# Side chains at the interface with a GyrI-like protein

The target is a GyrI-like small molecule binding domain-containing protein from an unclassified Lactobacillus.

Target sequence: MSKIKIDSFLFGGEPHFPSELDEDGSFQSAWNEFYNSSEFNEVINQLKGQHFPLRALGITQFGPENFMYWVGLELPSDKFEIPEKWMKLELPAGTAYEEKRLDLGWRELPVEFSINLVYNAADKEQAKLPTNISYTDKPYFVERIKLNEDLSEPKEHQYFIYEGIEEEPLED

Starting minibinder: EEEVRVYRVREGFEVRLLRKENGVRIIIDFDGRTYSIRLRNQNNEDLIDSFIESVIEFFLEQR

Folding the sequences together gives this model.
């Protein structure tokens, strides 16, 4: 587990709610629908054309009890065009706690499992993460997955939780 | 920054849609807590309305 500096970045995709969880606690069905859409293919091709790294983003917003789950892709800039039905979410710059894995699956992991990877590592390091990220100014848990160009084998799985400042909203 | 719409769901629960130069900000005041979502440019107005309704339904289920 590492303490890192995150630059501001952009997400393009769609939100989901806990009623859409699969029985195993993952959003595998939502990911499969997203991954198989024509919109996904169009955006992937545009990202490749701009030589931008292909990064899938699973973002839990507001913490484990009151969360939305965003399924999408990292975007290179605010000017990058996305499908009309996608939303463009801004993720803040800040300090975060990170875990990296190479041997975990993509899309089939329960959200609770992924979050606990970071919290368990932070506990071992005696890092002071918020008990509930919903009450911080940066209420995001991010799964950032680096994809290869044929999308068959993800190369690197990055999981992070923003350190944040509790009880102070920091939306722009 | 311009306030475009206010959803007054119930006492202690209000959602405000604010227009910003590069998109919208959705502010959710729920039982003494404030949450914020920033969406950048090119948002479909019908999509934003549908999203806010889903957010409202979600927060009401959490109590």
């Amino acid at each position: 587990m590492s303490k890192i500096k995150i630059d501001s970045f952009l997400f393009g995709g769609e939100p989901h709610f806990p009623s859409e969880l699969d029985e195993d606690g993952s959003f595998q069905s939502a990911w499969n629908e997203f991954y198989n859409s024509s919109e996904f293919n169009e955006v992937i091709n545009q990202l490749k054309g701009q030589h931008f790294p292909l990064r899938a983003l699973g973002i839990t917003q507001f913490g484990p009890e009151n969360f939305m789950y965003w399924v999408g892709l990292e975007l290179p800039s605010d000017k990058f065009e996305i499908p009309e039905k996608w939303m463009k979410l801004e993720l803040p710059a800040g300090t975060a706690y990170e875990e990296k894995r190479l041997d975990l699956g993509w899309r089939e992991l329960p959200v609770e499992f992924s979050i606990n990877l970071v919290y368990n590592a932070a506990d071992k390091e005696q890092a002071k993460l918020p008990t509930n990220i919903s009450y911080t100014d940066k209420p995001y848990f991010v799964e950032r997955i680096k994809l290869n160009e044929d999308l068959s084998e993800p190369k690197e799985h990055q999981y992070f939780i923003y350190e944040g400042i509790e009880e102070e909203p920091l939306e722009d | 920054e311009e306030e475009v719409r206010v959803y007054r769901v119930r006492e202690g629960f209000e959602v405000r849609l604010l227009r910003k130069e590069n998109g919208v900000r959705i502010i959710i005041d729920f039982d003494g807590r404030t949450y914020s979502i920033r969406l950048r440019n090119q948002n479909n107005e019908d999509l934003i309305d549908s999203f806010i309704e889903s957010v409202i339904e979600f927060f009401l289920e959490q109590r």

All structures and outcomes here are computed predictions, with no assay behind them.

## Strand 4 and helix 1

Problem: The starting binder is the first baseline. Its strand residues I37 and L39 rest on target M68 and M87/L89 respectively, and loop residue N44 grazes target E84. Would I37S, L39Y and N44R together disrupt binding?

Solution: Yes, binding is predicted to weaken. The mutant has no reliable pose, but a small polar serine and a bulky tyrosine may both suit these hydrophobic contacts poorly.

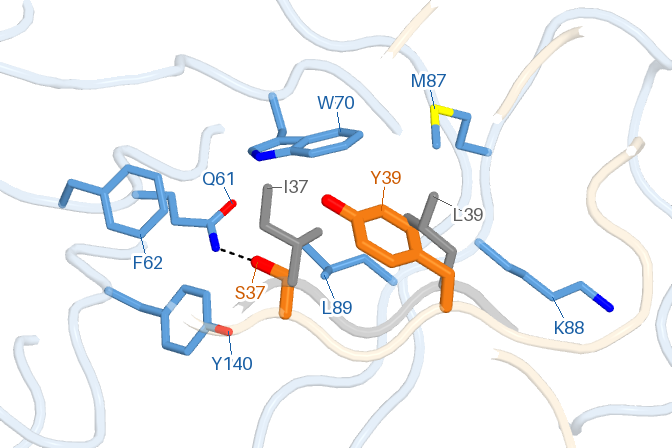
Binder changes L39Y and I37S near target F62, W70, M87 and L89, with old side chains gray, new ones orange and target residues blue. Only one of the repeated predictions is pictured each time, with dashes for its possible hydrogen bonds; the text counts only contacts that most of the models share.

Problem: Binder I37 touches target M68, loop residue N41 hydrogen-bonds to the target D78 backbone, and helix residue F58 contacts target F17, P18, N66 and F67. What do I37M, N41S and F58Y do to affinity?

Solution: They lower predicted affinity sharply. No dependable pose emerges, so the cause is unresolved.

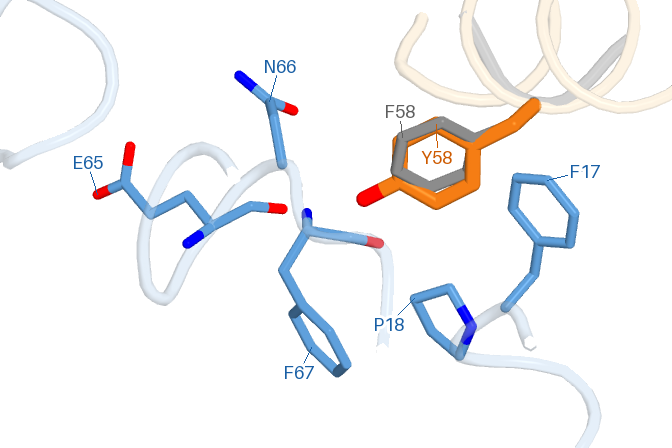
F58Y overlaid on the baseline's pose, beside target F17, P18, N66 and F67.

Problem: Binder R38, on strand 4, skims target K88, L89 and E90, while helix residue S54 touches target F17. What consequence do R38L and S54R have for binding?

Solution: Predicted binding becomes much stronger, and this mutant becomes the baseline. R54 keeps the F17 contact and forms a salt bridge with target E20, while L38 remains peripheral. The new charge pair is a plausible cause, though neither change is tested alone.

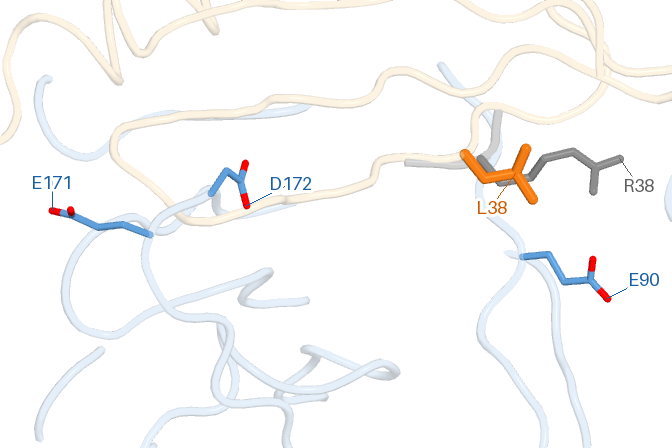
R38L with target E90, E171 and D172.

Problem: Binder R33, on strand 4, lies against target Y135 and P169, helix residue L47 against target K85 and M87, and loop residue Q62 against target N66. Do R33V, L47E and Q62S make the binder stick better?

Solution: No, predicted binding is far worse. The pose is uncertain, but placing a charge against M87 could be costly.

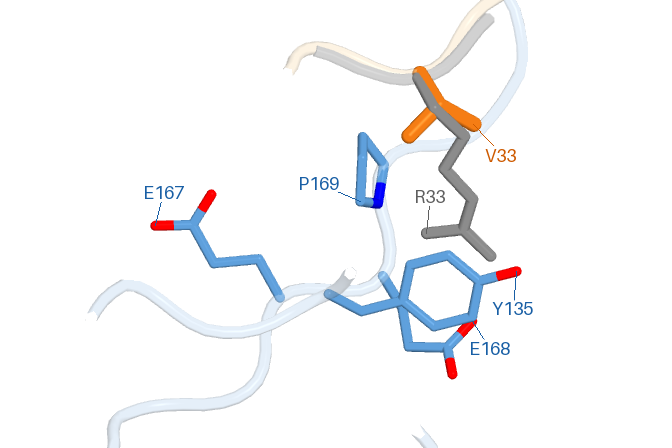
R33V overlaid on the baseline's pose, near target Y135 and P169.

Problem: Binder N44 grazes target E84, and L47 sits on target K85 and M87. How do N44H and L47Y alter the interaction?

Solution: The predicted interaction is greatly diminished, with no trustworthy pose. Tyrosine may fit poorly in leucine's place, although the histidine could also contribute.

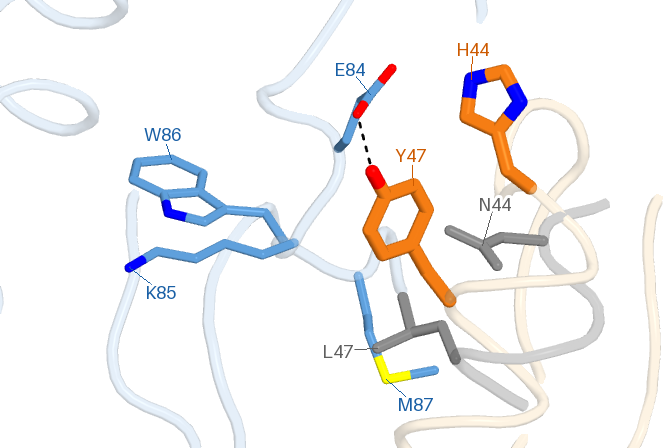
L47Y and N44H beside target E84, K85 and M87.

Problem: Binder R33 contacts target Y135 and P169, its strand neighbor Y35 contacts target F62, and F58 covers target F17, P18, N66 and F67. Do R33N, Y35D and F58L compromise recognition?

Solution: Yes, severely, in the prediction. N33 shifts to target P64, D35 only brushes target G63 and P64, and L58 loses F67. Binder Q62 gains a hydrogen bond to target N66, but this probably cannot offset losses such as the aromatic contact with F62.

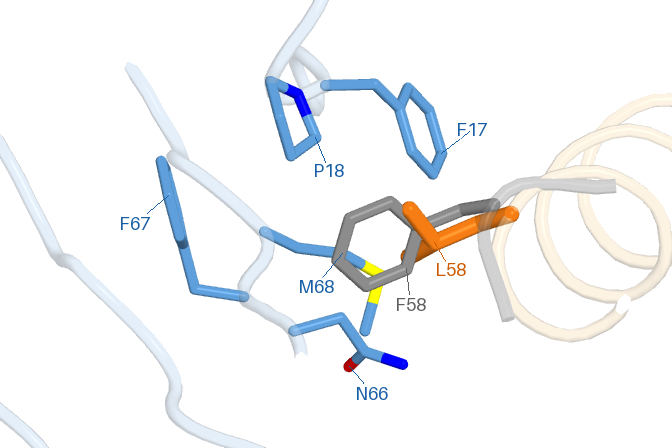
F58L with target F17, P18, N66 and F67.

Problem: On strand 4, binder Y35 meets target F62 and L39 meets target M87. Would Y35E and L39I disrupt binding?

Solution: Yes, predicted binding is badly disrupted. I39 retains M87 and binder Q42 gains a hydrogen bond to the target W86 backbone, but E35 leaves F62 for target G63 and P64. An acid seems a poor substitute for the ring, though isoleucine may share the blame.

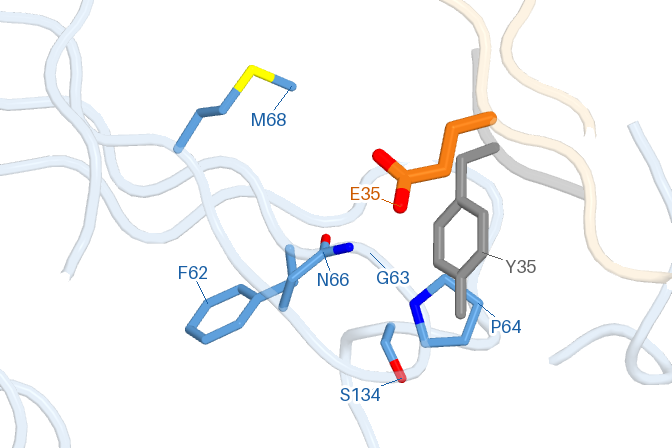
Y35E near target F62, G63 and P64.

## The helix and its neighboring contacts

Problem: In the binder's helix, V55 touches target F17, while D46 and E57 have no lasting target contact. What do D46E, V55I and E57D do to affinity?

Solution: They raise predicted affinity, and all are carried into the new baseline. I55 stays on F17, which binder F51 now also reaches, while E46 and D57 remain out of contact. Fuller packing around F17 may help, but no change is isolated.

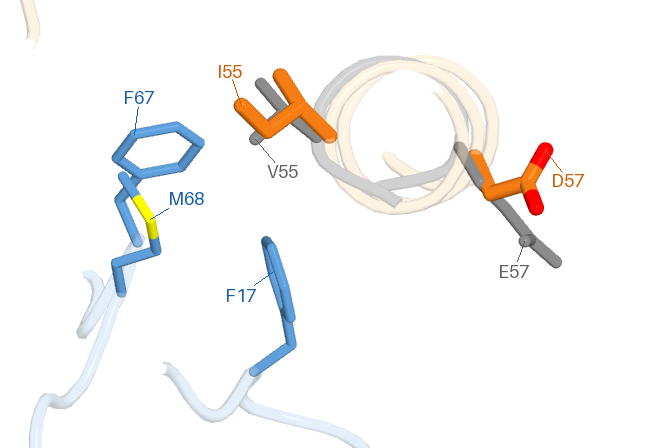
V55I and E57D with target F17, F67 and M68.

Problem: Binder R33 contacts target Y135 and P169 and hydrogen-bonds to the target E167 backbone. Binder L38 skims target K88 and L89, and N41 hydrogen-bonds to target D78. What consequence do R33N, L38Q and N41H have?

Solution: Essentially none is predicted, so the baseline stands. N33 packs against and hydrogen-bonds to Y135, Q38 stays peripheral, and H41 leans on D78 without the hydrogen bonds. These positions appear to accept other polar side chains.

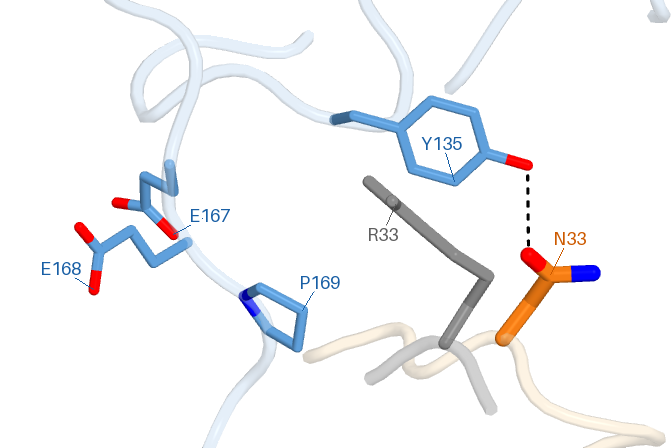
R33N near target Y135, E167 and P169.

Problem: Binder R54 pairs with target E20, lies on target F17 and hydrogen-bonds to the target P15 backbone. Binder F58 rests on target F17 and P18. Do R54A and F58I make the binder stick better?

Solution: No, predicted binding is much worse, and no credible pose results. Alanine cannot supply arginine's charge or reach, and isoleucine may replace the flat ring poorly.

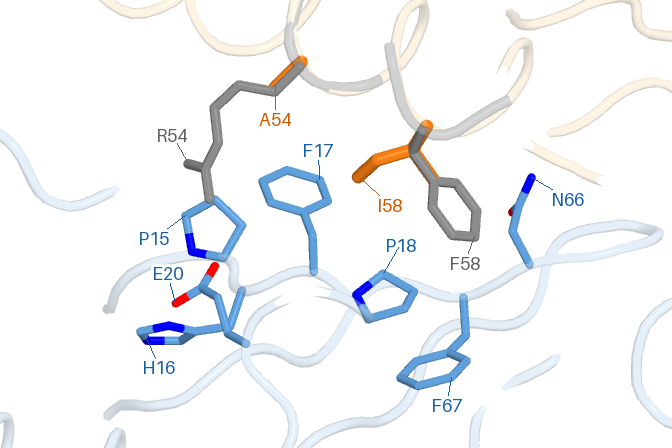
F58I and R54A beside target P15, F17, P18 and E20.

Problem: Binder loop residue G32 shares a backbone hydrogen bond with target L170, R54 engages target P15, F17 and E20, and F58 touches target F17 and P18. How do G32L, R54K and F58Y alter the interaction?

Solution: The predicted interaction is strongly diminished. L32 loses the L170 bond, K54 only grazes F17, and binder Y35 and I37 leave target F62. Y58 does add a hydrogen bond to target N66. Lysine's failure to reproduce the salt bridge suggests that charge alone is insufficient, though the other changes confound this.

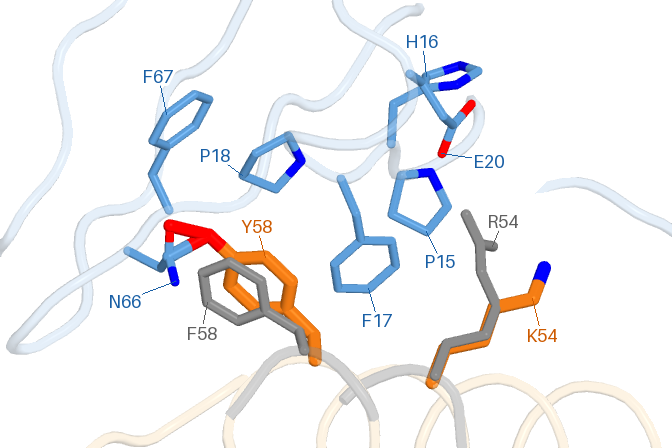
F58Y and R54K with target P15, F17, P18, E20 and N66.

Problem: In the helix, binder I55 touches target F17, F58 touches target F17 and P18, and E61 has no steady partner. Do I55V, F58L and E61A compromise recognition?

Solution: No, predicted recognition is about the same, and the baseline stays. V55 keeps F17, A61 remains free, and L58 reaches target F17, P18, N66 and F67. Binder Y35, F59 and Q62 also pick up contacts. Leucine seems an adequate hydrophobic replacement at 58.

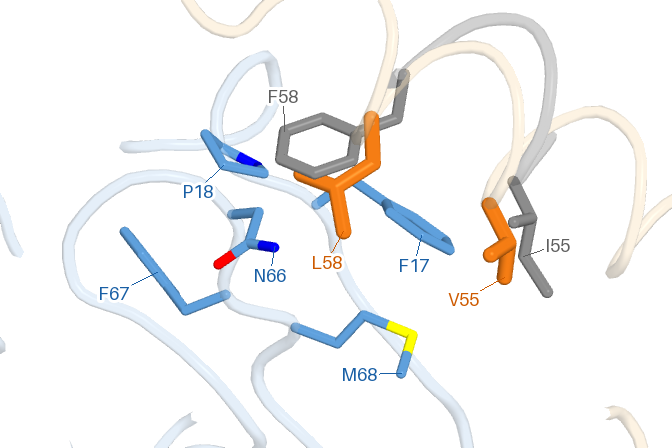
F58L and I55V near target F17, P18, N66 and F67.

## The strand pairing and the M87 patch

Problem: Binder R40, on strand 4, pairs its backbone with target K88 and forms salt bridges with target D78 and E90. Binder Y35 contacts target F62, and L47 contacts target K85 and M87. Would Y35L, R40T and L47Y disrupt binding?

Solution: Yes, a large loss of binding is predicted, without a reliable pose. Threonine cannot form those salt bridges, but the accompanying changes could also be responsible.

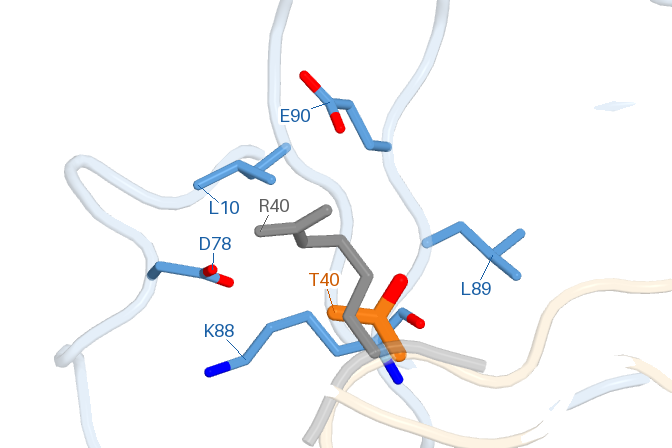
R40T overlaid on the baseline's pose, with target D78, K88 and E90.

Problem: Binder L38 skims target K88 and L89, L47 rests on target K85 and M87, and F58 on target F17 and P18. What do L38F, L47A and F58D do to affinity?

Solution: They lower predicted affinity greatly. F38 stays peripheral, A47 scarcely reaches M87, and D58 loses P18 while hydrogen-bonding to target N66. Binder I37 also leaves target F62, and F51 leaves F17. Thinner hydrophobic packing is the likely cost.

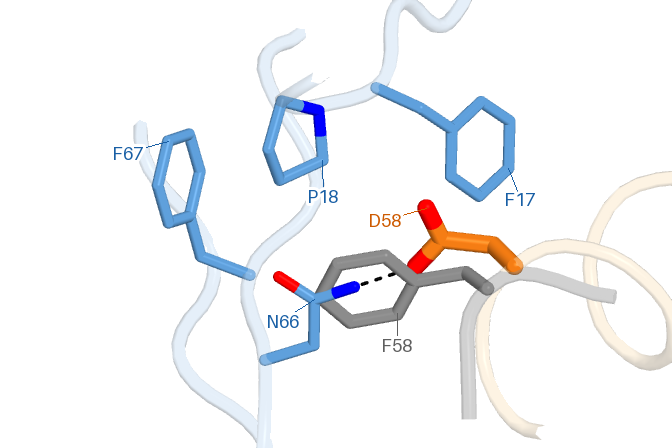
F58D beside target F17, P18 and N66.

Problem: Along the helix, binder L47 contacts target K85 and M87, R54 engages target P15, F17 and E20, and F59 has no stable contact. What consequence do L47E, R54M and F59M have?

Solution: Predicted binding becomes far weaker, and the pose is unresolved. Putting a charge at a hydrophobic contact while removing one from a salt bridge could account for it.

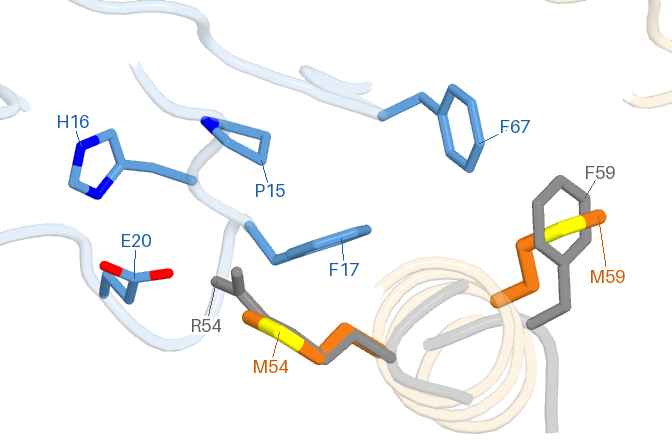
R54M and F59M overlaid on the baseline's pose, near target P15, F17, E20 and F67.

Problem: Binder L39 and L47 both touch target M87, and L47 also touches target K85. Do L39I and L47F make the binder stick better?

Solution: No, predicted binding is worse. Both new residues keep the same partners, so the contacts do not explain the drop. Side-chain shape may matter here as well as hydrophobicity.

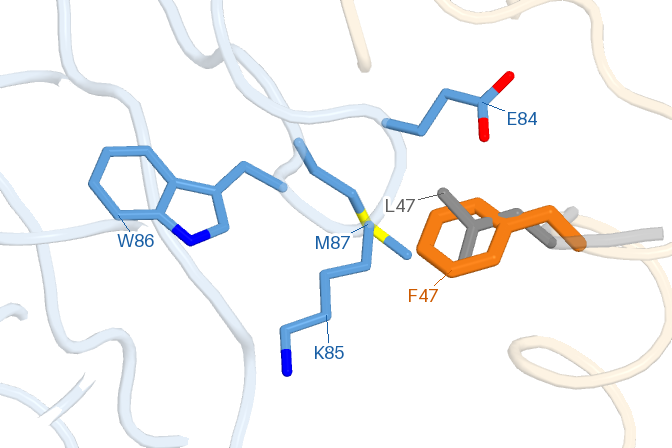
L47F with target K85, W86 and M87.

## The strand's flank and the F17 patch

Problem: On strand 4, binder S36 brushes target Q61 and F62, and L38 brushes target K88 and L89. Binder R54 engages target P15, F17 and E20. How do S36Y, L38Y and R54M alter the interaction?

Solution: The predicted interaction is much diminished. Y36 makes a backbone hydrogen bond to Q61, and Y38 stays peripheral. M54 retains F17 but loses P15 and E20, suggesting that packing cannot replace arginine's polar contacts, although the tyrosines may contribute.

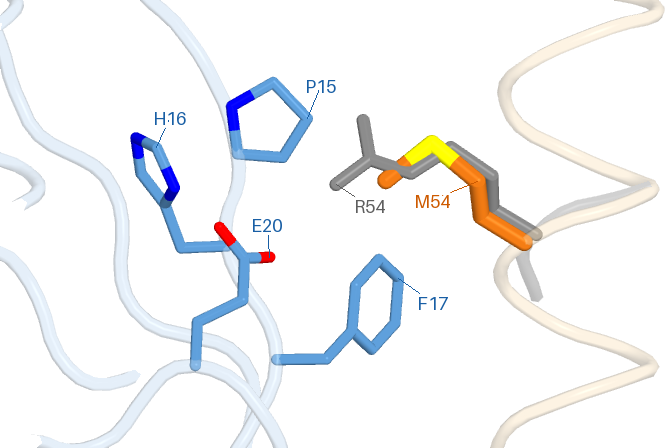
R54M beside target P15, F17 and E20.

Problem: Binder D29, on strand 3, has no persistent target contact, while F58 lies on target F17 and P18. Do D29N and F58L compromise recognition?

Solution: No, predicted recognition is essentially unaffected, and the baseline is retained. N29 stays out of contact, and L58 keeps F17 and P18 while adding target N66. Binder I55 loses F17, but Y35 and Q62 gain contacts. The earlier loss with R33N, Y35D and F58L thus points toward Y35D, since both its companions are tolerated elsewhere.

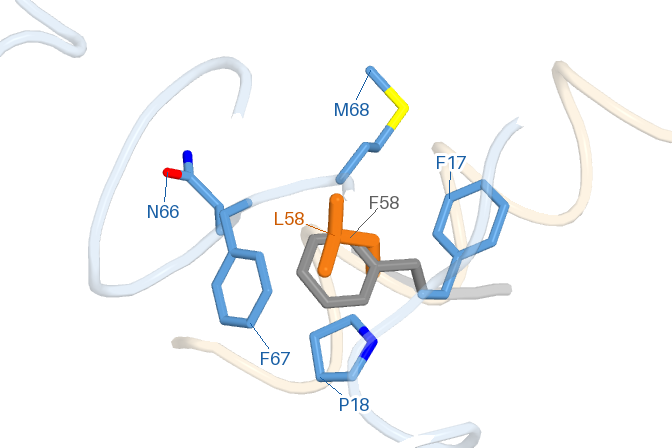
F58L near target F17, P18 and N66.

## What the target asks of a binder

The best design carries R38L, D46E, S54R, V55I and E57D. It has a confidently modelled interface and is predicted to bind far better than the starting binder.

Final sequence: EEEVRVYRVREGFEVRLLRKENGVRIIIDFDGRTYSILLRNQNNEELIDSFIERIIDFFLEQR

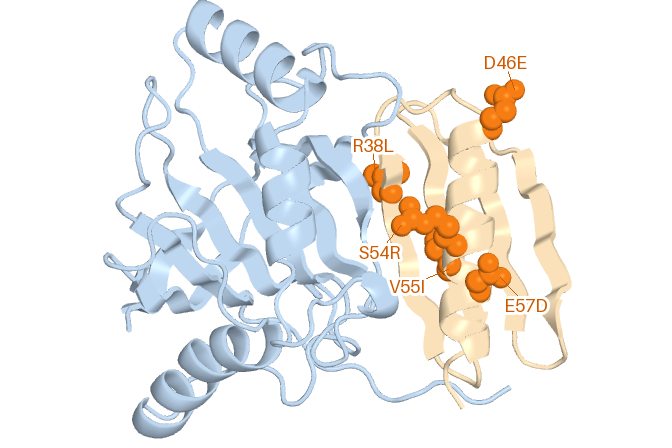
The final complex, with the target pale blue, the binder pale orange and side chains that differ from the start as orange spheres.

The predictions favor a hydrophobic center with polar anchors. Binder Y35 and I37 cover target F62, with I37 also on M68, and leucines at binder 39 and 47 meet target M87. Binder F51, never varied, spans target P15, F17, M68, W70 and M87. Target F17 also suits isoleucine or valine at binder 55 and phenylalanine or leucine at 58.

Among the anchors, the predictions favor arginine at binder 54, facing target E20 and the P15 backbone. They also support keeping binder R40 between target D78 and E90, and G32 against target L170, though each is changed in just one mutant. Binder 33, 38 and 41 allow some polar alternatives.

Because the changes come in groups, the cautions are inferences. The predictions argue against acids at binder 35, 47 and 58, aromatic or very small residues at 47, tyrosine or isoleucine at 39 and 58, and replacing R54, even with lysine.